Engineer: The target is a phosphoribulokinase/uridine kinase domain-containing protein from the Parcubacteria group, and the binder is a 74-residue minibinder.

The target sequence is: MTIQEAVQQINFKLEEWGSSTNKLVVGIDGYTGVGKTTVLNQLAILNENILAVNQDDFLLSREATKNLLAKAKDRSQVFELENRDSKKIEDLVSAFRNGAEIYEMKVFNPVSGEIDILKSFNLSKKILVIEGVFMFHPKSLDHLWGRRIYLDGNIEEIDARRVKREKERWGKDYFPETRPDSYFRQVIIALRRYKDMYNPEELADLVLTI

The starting binder is: NTRNMTAEEYIEAIEGMSEEEAVEYLAETFGHKSIIKYLVRLLKEGNYDEAVQVLEMLVMGADPEDLDYFFALR

Here is the predicted structure of the unmutated complex.
Amino acid sequence: MTIQEAVQQINFKLEEWGSSTNKLVVGIDGYTGVGKTTVLNQLAILNENILAVNQDDFLLSREATKNLLAKAKDRSQVFELENRDSKKIEDLVSAFRNGAEIYEMKVFNPVSGEIDILKSFNLSKKILVIEGVFMFHPKSLDHLWGRRIYLDGNIEEIDARRVKREKERWGKDYFPETRPDSYFRQVIIALRRYKDMYNPEELADLVLTI
Amino acid sequence: NTRNMTAEEYIEAIEGMSEEEAVEYLAETFGHKSIIKYLVRLLKEGNYDEAVQVLEMLVMGADPEDLDYFFALR
């Protein structure tokens, strides 16, 4: 289905689920590059009751991630379980469920690599939607969601598009896809392991194919 | 001390240059010629968001691993 069709179907389900609860917390999971961020951005435009949150706001500082990677025997586990501040996500969700109106925290800045962007979350919204990767991981965030949405896509086609974009960026000098220690390569390893081990689509209340 | 210029100042400095001239100017300062070619193409196409962010990272002294991390978030 198209992104636009997925947005309409998701919004219908969010309103349906939200009719039975005052504060609905939803996790959107799916493979990187499937379209989760685009879907969530369009949902937030379509429905003013939605507080849209990107999991990447809760990444550790770039320096902290580099330190974890330097000590790791398996770099892919750092990207899977260790490079995000789960406590901040849990605190945001708790504040939302407890009826807080505004919640402020510093979030990750991808340019500086620091936790230096002050962000204000309007928790008076009725529906909190967080999108990201590894969202239904049993060792991480799976326990947070009242409802679960999985966006399914062709992983081989997605990875091919990402490789093409990386080739345009790096040219011949540095090609992260072909280098075993690259962030690009190690994240792919972790994402494929997660899907194979935990079948996150089977955990979802709604599965859409994009 | 040539690293004192801001990303905005670099963008102003290449205004009016051809794509090839801008690439040579920026690559002399930052290296990473392939990434600089990509960056200059984005600027000439009017696609400023990522291009400005990448240039800001280069001004801050970002290395290839930092850029790998940043691009993987895109």
């Amino acid at each position: 289905m198209t992104i636009q069709e997925a947005v309409q179907q998701i919004n219908f389900k969010l309103e349906e689920w939200g009719s039975s609860t005052n504060k609905l917390v939803v996790g959107i999971d799916g493979y990187t590059g499937v379209g989760k961020t685009t879907v969530l951005n369009q949902l937030a435009i379509l429905n003013e009751n939605i507080l849209a949150v990107n999991q990447d706001d809760f990444l550790l500082s770039r320096e902290a991630t580099k330190n974890l990677l330097a000590k790791a025997k398996d770099r892919s586990q750092v990207f899977e379980l260790e490079n995000r501040d789960s406590k901040k996500i849990e605190d945001l969700v708790s504040a939302f469920r407890n009826g807080a109106e505004i919640y402020e925290m510093k979030v990750f800045n991808p340019v500086s690599g620091e936790i230096d962007i002050l962000k204000s979350f309007n928790l008076s919204k009725k529906i909190l939607v967080i999108e990201g990767v590894f969202m239904f991981h049993p060792k991480s965030l799976d326990h947070l969601w009242g409802r679960r949405i999985y966006l399914d896509g062709n992983i081989e086609e997605i990875d091919a598009r990402r490789v093409k974009r990386e080739k345009e960026r790096w040219g011949k000098d540095y090609f992260p896809e072909t280098r075993p220690d690259s962030y690009f390569r190690q994240v792919i390893i972790a994402l494929r392991r997660y899907k194979d081990m935990y079948n996150p689509e089977e955990l979802a209340d709604l599965v859409l194919t994009i | 001390n040539t690293r004192n210029m801001t990303a905005e100042e670099y963008i102003e400095a290449i205004e009016g240059m051809s794509e090839e001239e801008a690439v040579e100017y920026l690559a002399e300062t930052f290296g990473h010629k392939s990434i600089i070619k990509y960056l200059v193409r984005l600027l000439k196409e009017g696609n400023y968001d990522e291009a400005v962010q990448v240039l800001e990272m280069l001004v801050m002294g970002a290395d290839p691993e930092d850029l790998d991390y940043f691009f993987a978030l895109r």

What does the site look like?

Analyst: The target offers hydrophobic surfaces at Leu59, Phe79, Pro110, Val111, Trp170 and Tyr183, among charged residues such as Arg62, Lys66, Glu166 and Arg169. The binder meets them with its third, fourth and fifth helices. All structures and binding effects here are computed, not measured.

Engineer: Would phenylalanine 70 to glutamine with phenylalanine 71 to aspartate change how the starting design binds?

Analyst: Yes, it is predicted to bind much more weakly. Gln70 still touches target Pro110. Asp71 forms a salt bridge with target Arg169, but gives up the ring's packing against Trp170 and sits near the like-charged Glu166, probably a poor trade.

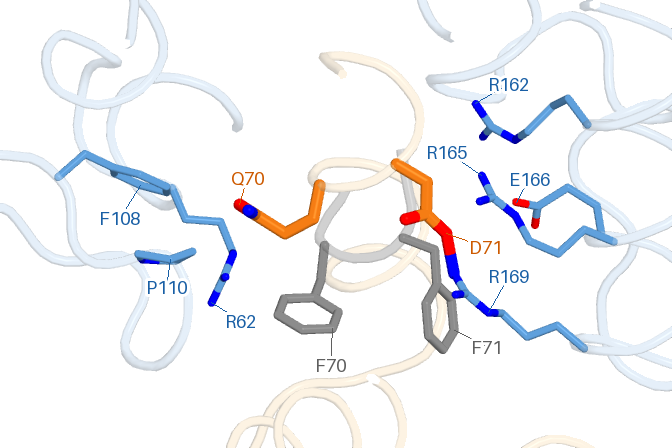
Phenylalanine 70 to glutamine and phenylalanine 71 to aspartate near target Pro110, Glu166 and Arg169, with old side chains gray, new ones orange and target residues blue. Each close-up shows one of several predicted models, with close polar atoms joined by dashes; some don't hold up in repeat predictions, and the text doesn't count them.

Engineer: Is phenylalanine 71 to isoleucine with alanine 72 to phenylalanine favourable?

Analyst: No, the prediction is strongly unfavourable. Ile71 keeps target Arg169 and Trp170, while Phe72 trades target Tyr183 for Arg162, Phe184 and Val187. Binder Tyr69 loses target Arg62 and Thr65, so the added bulk may unseat the helix.

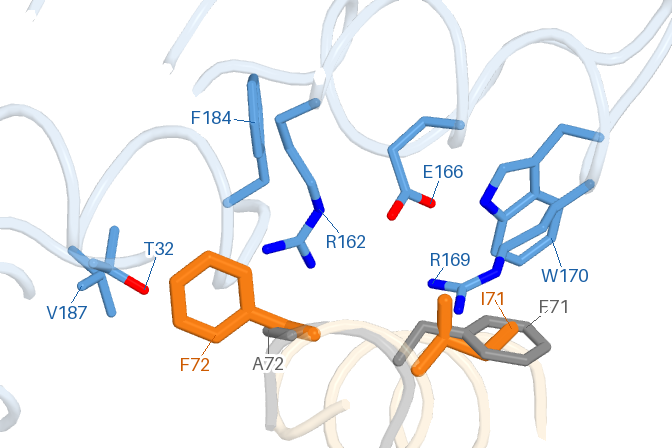
Phenylalanine 71 to isoleucine and alanine 72 to phenylalanine near target Arg162, Trp170 and Phe184.

Engineer: Do aspartate 68 to glycine, phenylalanine 70 to lysine and arginine 74 to tyrosine tend to improve or spoil binding?

Analyst: They are expected to spoil it badly, and no reliable pose emerges. In the starting design, Asp68 hydrogen-bonds to the backbone of target Tyr183, Phe70 covers Pro110, and Arg74 grazes Arg165. Glycine can also destabilize a helix, but the cause is unresolved.

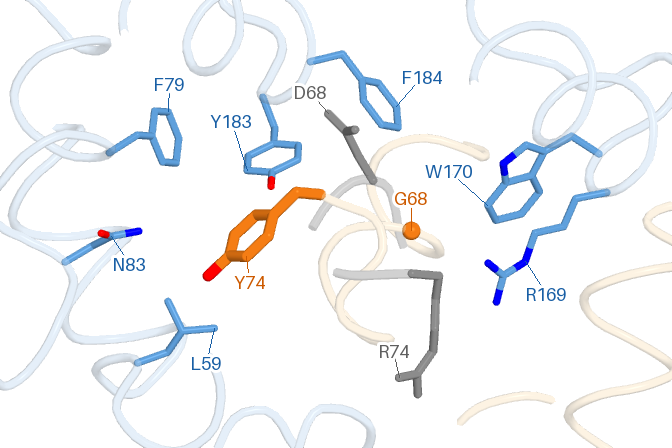
Aspartate 68 to glycine and arginine 74 to tyrosine, with target Arg169, Trp170 and Tyr183.

Engineer: What is your estimate for glutamate 56 to glutamine with tyrosine 69 to leucine?

Analyst: The pair strengthens binding, by this estimate, and this mutant becomes the parent. Position 56 only brushes target Val111 either way. Binder Leu69 lets go of target Arg62 but keeps Thr65, Phe79 and Tyr183, while binder Ala72 reaches target Phe184 and Leu73 reaches Phe79. The smaller side chain may let the helix settle, though neither mutation appears alone.

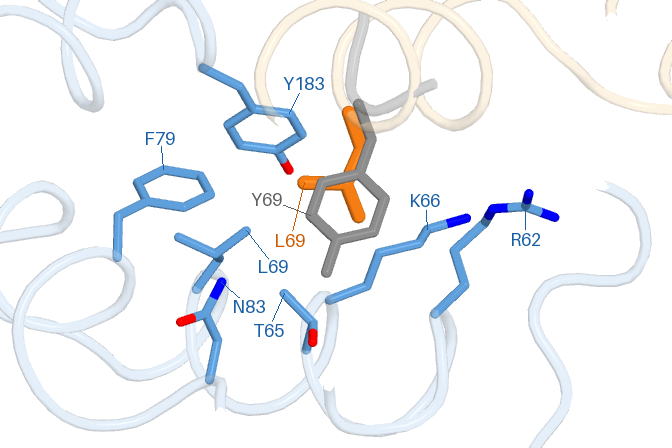
Tyrosine 69 to leucine among target Thr65, Phe79 and Tyr183.

Engineer: Would serine 34 to glutamate, asparagine 47 to glutamate and arginine 74 to glutamine bind differently from that parent?

Analyst: Yes, more strongly in the prediction, so all three carry forward into the new parent. Glu34 gives up serine's hydrogen bonds to target Trp170 and Asp173 but packs against both and Lys172. Position 47 stays off the target. Gln74 removes a positive charge near target Arg169, and binder Asp68 gains a salt bridge to Arg179. Better charge matching plausibly helps.

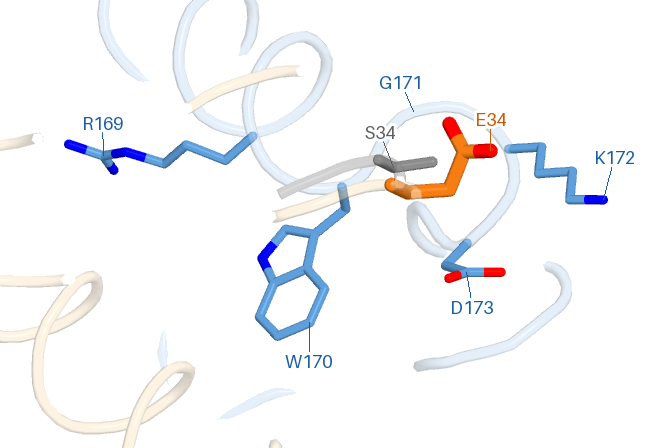
Serine 34 to glutamate beside target Trp170, Lys172 and Asp173.

Engineer: Is glutamate 34 to lysine with leucine 67 to methionine a favourable change?

Analyst: No, it is computed to be very unfavourable. Met67 still rests on target Trp170, but Lys34 only skims that residue and loses Lys172 and Asp173. A positive charge may sit badly near target Arg169 and Lys172.

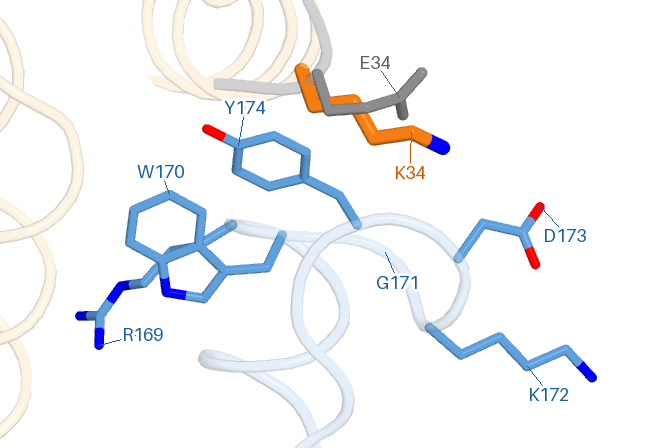
Glutamate 34 to lysine near target Arg169, Trp170 and Lys172.

Engineer: Do glutamate 65 to glutamine, aspartate 68 to asparagine and leucine 73 to methionine improve or spoil binding?

Analyst: They spoil predicted binding severely, and the pose shifts. Neutral amides cannot keep the salt bridges from binder 65 to target Lys66 and from 68 to Arg179, and both move toward Phe175. Met73 leaves target Leu59 and Phe79 for Thr32, Phe184 and Val187. The acids may help hold the helix in register.

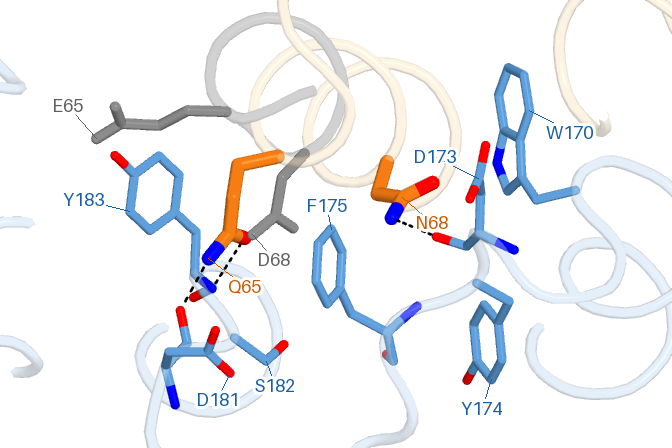
Glutamate 65 to glutamine and aspartate 68 to asparagine near target Trp170, Phe175 and Tyr183.

Engineer: Does asparagine 1 to glycine with glutamate 28 to aspartate strengthen, weaken or preserve binding?

Analyst: It preserves it, by this estimate, and the parent stays. Neither position contacts the target steadily, before or after. The bridge from binder Asp68 to target Arg179 disappears, suggesting that it is not essential by itself.

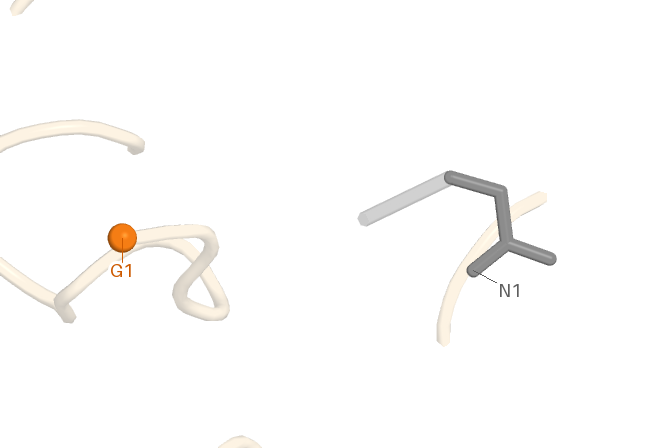
Asparagine 1 to glycine, with the old binder laid onto the new pose and no target residue near enough to draw.

Engineer: Would glutamate 65 to leucine with phenylalanine 71 to leucine alter binding?

Analyst: Yes, the modelled binding is far weaker. Leu65 touches target Lys66 but loses the salt bridge and the hydrogen bond to Tyr183. Leu71 keeps target Arg169 and Trp170, yet binder Pro64 and Leu67 both leave Trp170. The phenylalanine ring may organize that cluster.

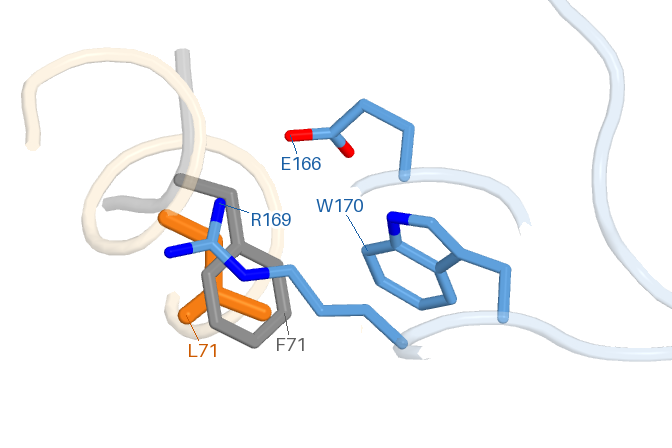
Phenylalanine 71 to leucine beside target Glu166, Arg169 and Trp170.

Engineer: Are isoleucine 35 to tyrosine, proline 64 to aspartate and leucine 73 to isoleucine favourable together?

Analyst: No, they are predicted to be unfavourable. Tyr35 keeps target Trp170 but loses Arg169, and Asp64 drops proline's contact with Trp170. Ile73 retains target Leu59 and Phe79, so thinner packing around Arg169 and Trp170 seems the likelier cost.

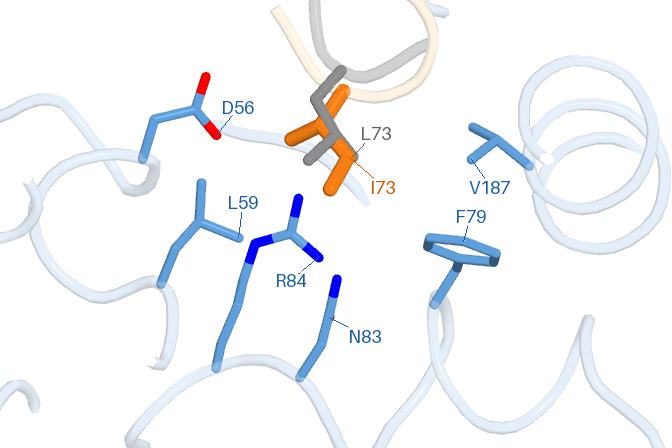
Leucine 73 to isoleucine near target Leu59 and Phe79.

Engineer: Do leucine 42 to glutamate, phenylalanine 70 to leucine and leucine 73 to tyrosine help or spoil binding?

Analyst: They are expected to spoil it greatly. Position 42 makes no steady target contact, and Leu70 only grazes target Pro110, which phenylalanine covers. Tyr73 loses target Leu59 but adds Arg84, Val187 and a hydrogen bond to Asn83. Those gains may not repay the lost hydrophobic fit.

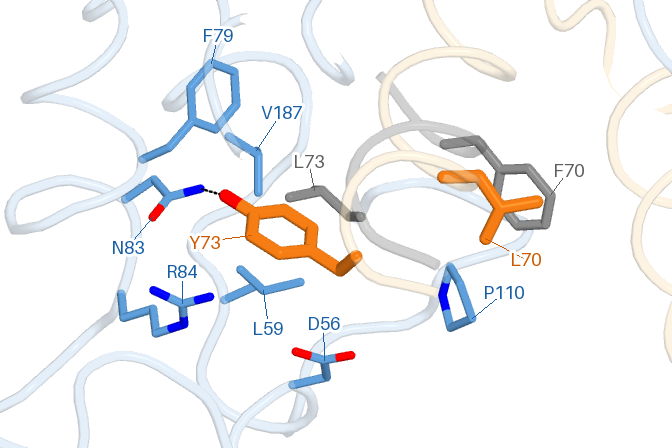
Phenylalanine 70 to leucine and leucine 73 to tyrosine near target Leu59, Asn83 and Pro110.

Engineer: What do you estimate for glutamate 65 to histidine with aspartate 66 to glutamine?

Analyst: They weaken binding, by this estimate. Both original acids pair with target Lys66, and both bridges vanish. His65 keeps only a faint contact with target Tyr183, while Gln66 stays against Arg62. That lysine appears to want a negative partner.

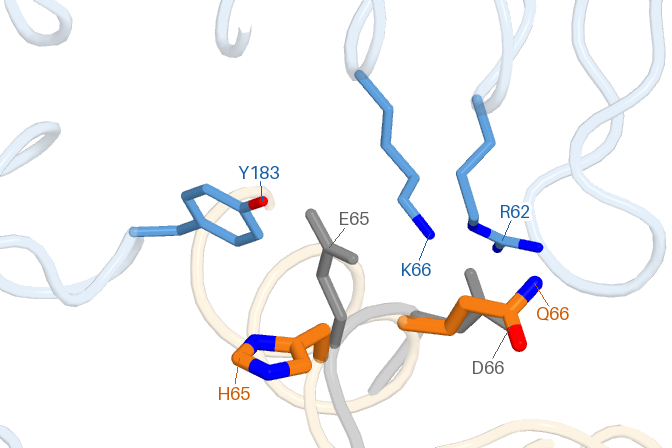
Glutamate 65 to histidine and aspartate 66 to glutamine near target Arg62, Lys66 and Tyr183.

Engineer: Would methionine 60 to alanine, phenylalanine 71 to leucine and leucine 73 to arginine change binding?

Analyst: Yes, it is predicted to be much weaker. Ala60 no longer reaches target Ser112, and Arg73 keeps Leu59 but loses Phe79. With Leu71, binder Pro64 and Leu67 again come off target Trp170, which supports an organizing role for the ring.

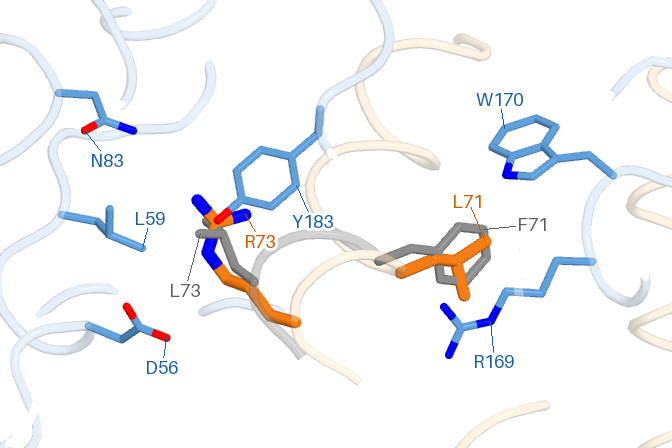
Phenylalanine 71 to leucine and leucine 73 to arginine near target Leu59, Arg169 and Trp170, with the old binder laid onto the new pose.

Engineer: Is glutamate 50 to valine with glutamate 65 to phenylalanine favourable?

Analyst: No, the computed effect is unfavourable. Val50 loses the salt bridge to target Arg169. Phe65 loses the one to Lys66 and only brushes Tyr183. Hydrophobic side chains seem poor replacements for these charge pairs.

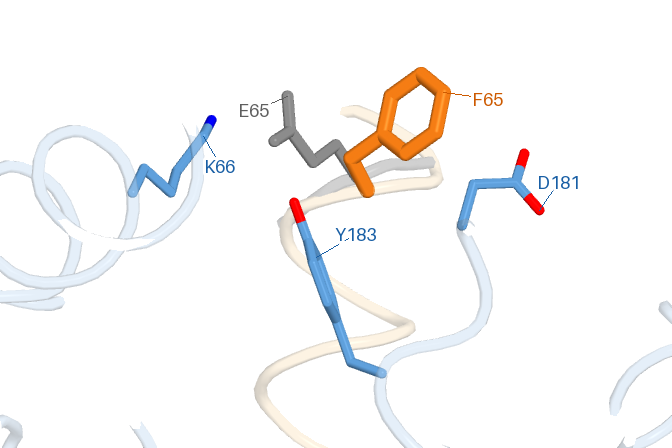
Glutamate 65 to phenylalanine near target Lys66 and Tyr183.

Engineer: Does glutamate 34 to leucine with leucine 69 to phenylalanine tend to improve or spoil binding?

Analyst: It tends to spoil it in the prediction. Leu34 loses target Lys172 and Asp173 and merely skims Trp170. Phe69 swaps target Phe79 for Arg62, and binder Leu73 leaves target Leu59. As with tyrosine, a ring at 69 may seat the helix less well.

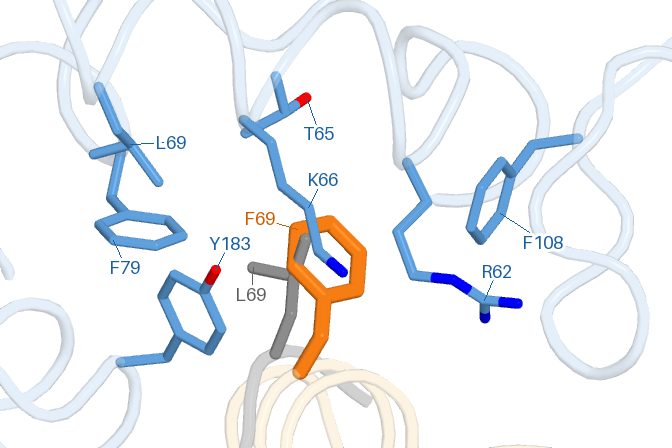
Leucine 69 to phenylalanine among target Arg62, Thr65, Phe79 and Tyr183.

Engineer: Does glutamate 50 to histidine with glutamine 56 to tyrosine strengthen, weaken or preserve binding?

Analyst: It weakens it sharply, by this estimate. Tyr56 makes fuller contact with target Val111, but His50 replaces the Arg169 salt bridge with a glancing touch. That loss may contribute, though the contacts don't explain so large a drop.

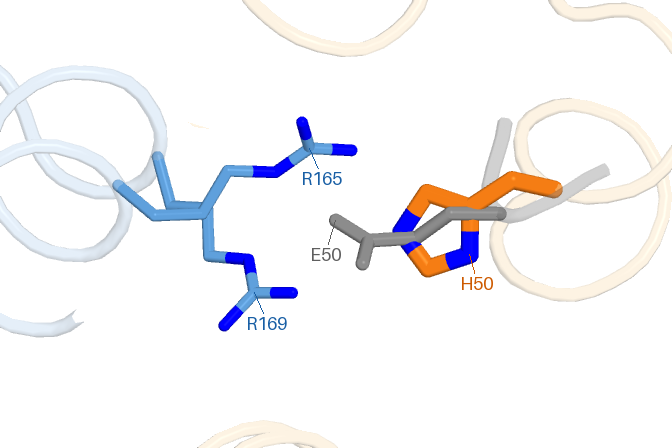
Glutamate 50 to histidine near target Arg165 and Arg169.

Engineer: Would methionine 57 to aspartate, proline 64 to leucine and leucine 73 to arginine bind any differently?

Analyst: Yes, far more weakly in the model, with no dependable pose. In the parent, Met57 lies against target Val111, Pro64 against Trp170, and Leu73 against Leu59 and Phe79. Putting charges on two hydrophobic patches is a plausible cause.

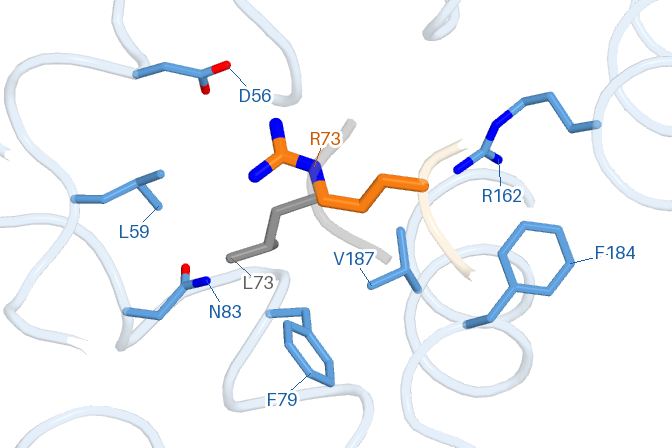
Leucine 73 to arginine near target Leu59 and Phe79, with the mutant laid onto the parent's pose.

Engineer: Are glutamate 50 to aspartate, leucine 69 to glutamine and phenylalanine 70 to serine favourable?

Analyst: No, they are predicted to be unfavourable. Asp50 keeps the charge but loses target Arg169, presumably for lack of reach. Gln69 trades target Phe79 for Arg62, and Ser70 leaves Pro110. Any of these losses could contribute.

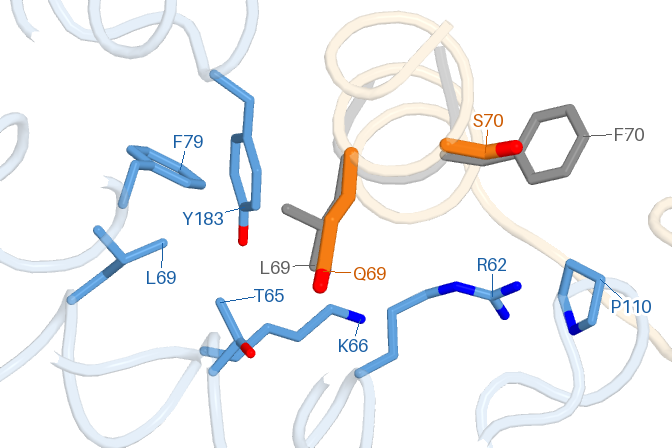
Leucine 69 to glutamine and phenylalanine 70 to serine near target Arg62, Phe79 and Pro110.

Engineer: Which design comes out best overall?

Analyst: The parent carrying serine 34 to glutamate, asparagine 47 to glutamate, glutamate 56 to glutamine, tyrosine 69 to leucine and arginine 74 to glutamine. It is predicted to bind far better than the start, with a confidently modelled interface.

Its sequence is: NTRNMTAEEYIEAIEGMSEEEAVEYLAETFGHKEIIKYLVRLLKEGEYDEAVQVLQMLVMGADPEDLDLFFALQ

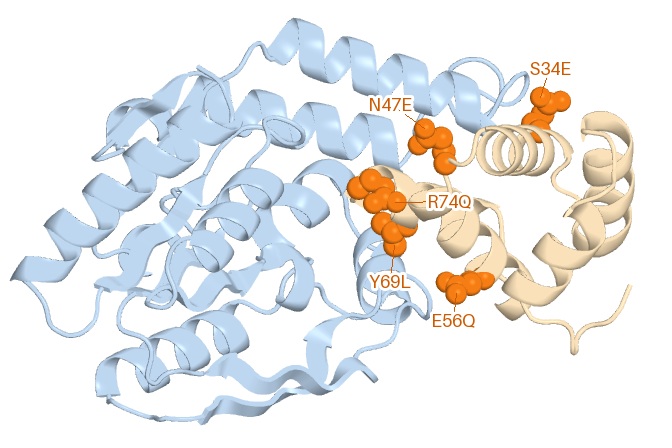
The final complex, with the target pale blue, the binder pale orange and side chains that differ from the start as orange spheres.

Engineer: What does this target want from a binder?

Analyst: Since every mutant combines changes, individual preferences are inferences. The predictions favor a hydrophobic face with binder Phe71, Ile35, Pro64 and Leu67 around target Trp170, Phe70 on Pro110, and Met57 and Met60 on Val111 and Ser112. They favor leucines at binder 69 and 73 against target Phe79, with a small alanine at 72.

Around that face they favor acids, with binder Glu50 reaching target Arg169, Glu65 and Asp66 pairing with Lys66, Asp68 by Arg179 and the Tyr183 backbone, and Glu34 beside Lys172. They argue against neutralizing those acids, placing positive charge at binder 34 or 74, replacing either phenylalanine, or putting rings or charges at 69, 72 and 73.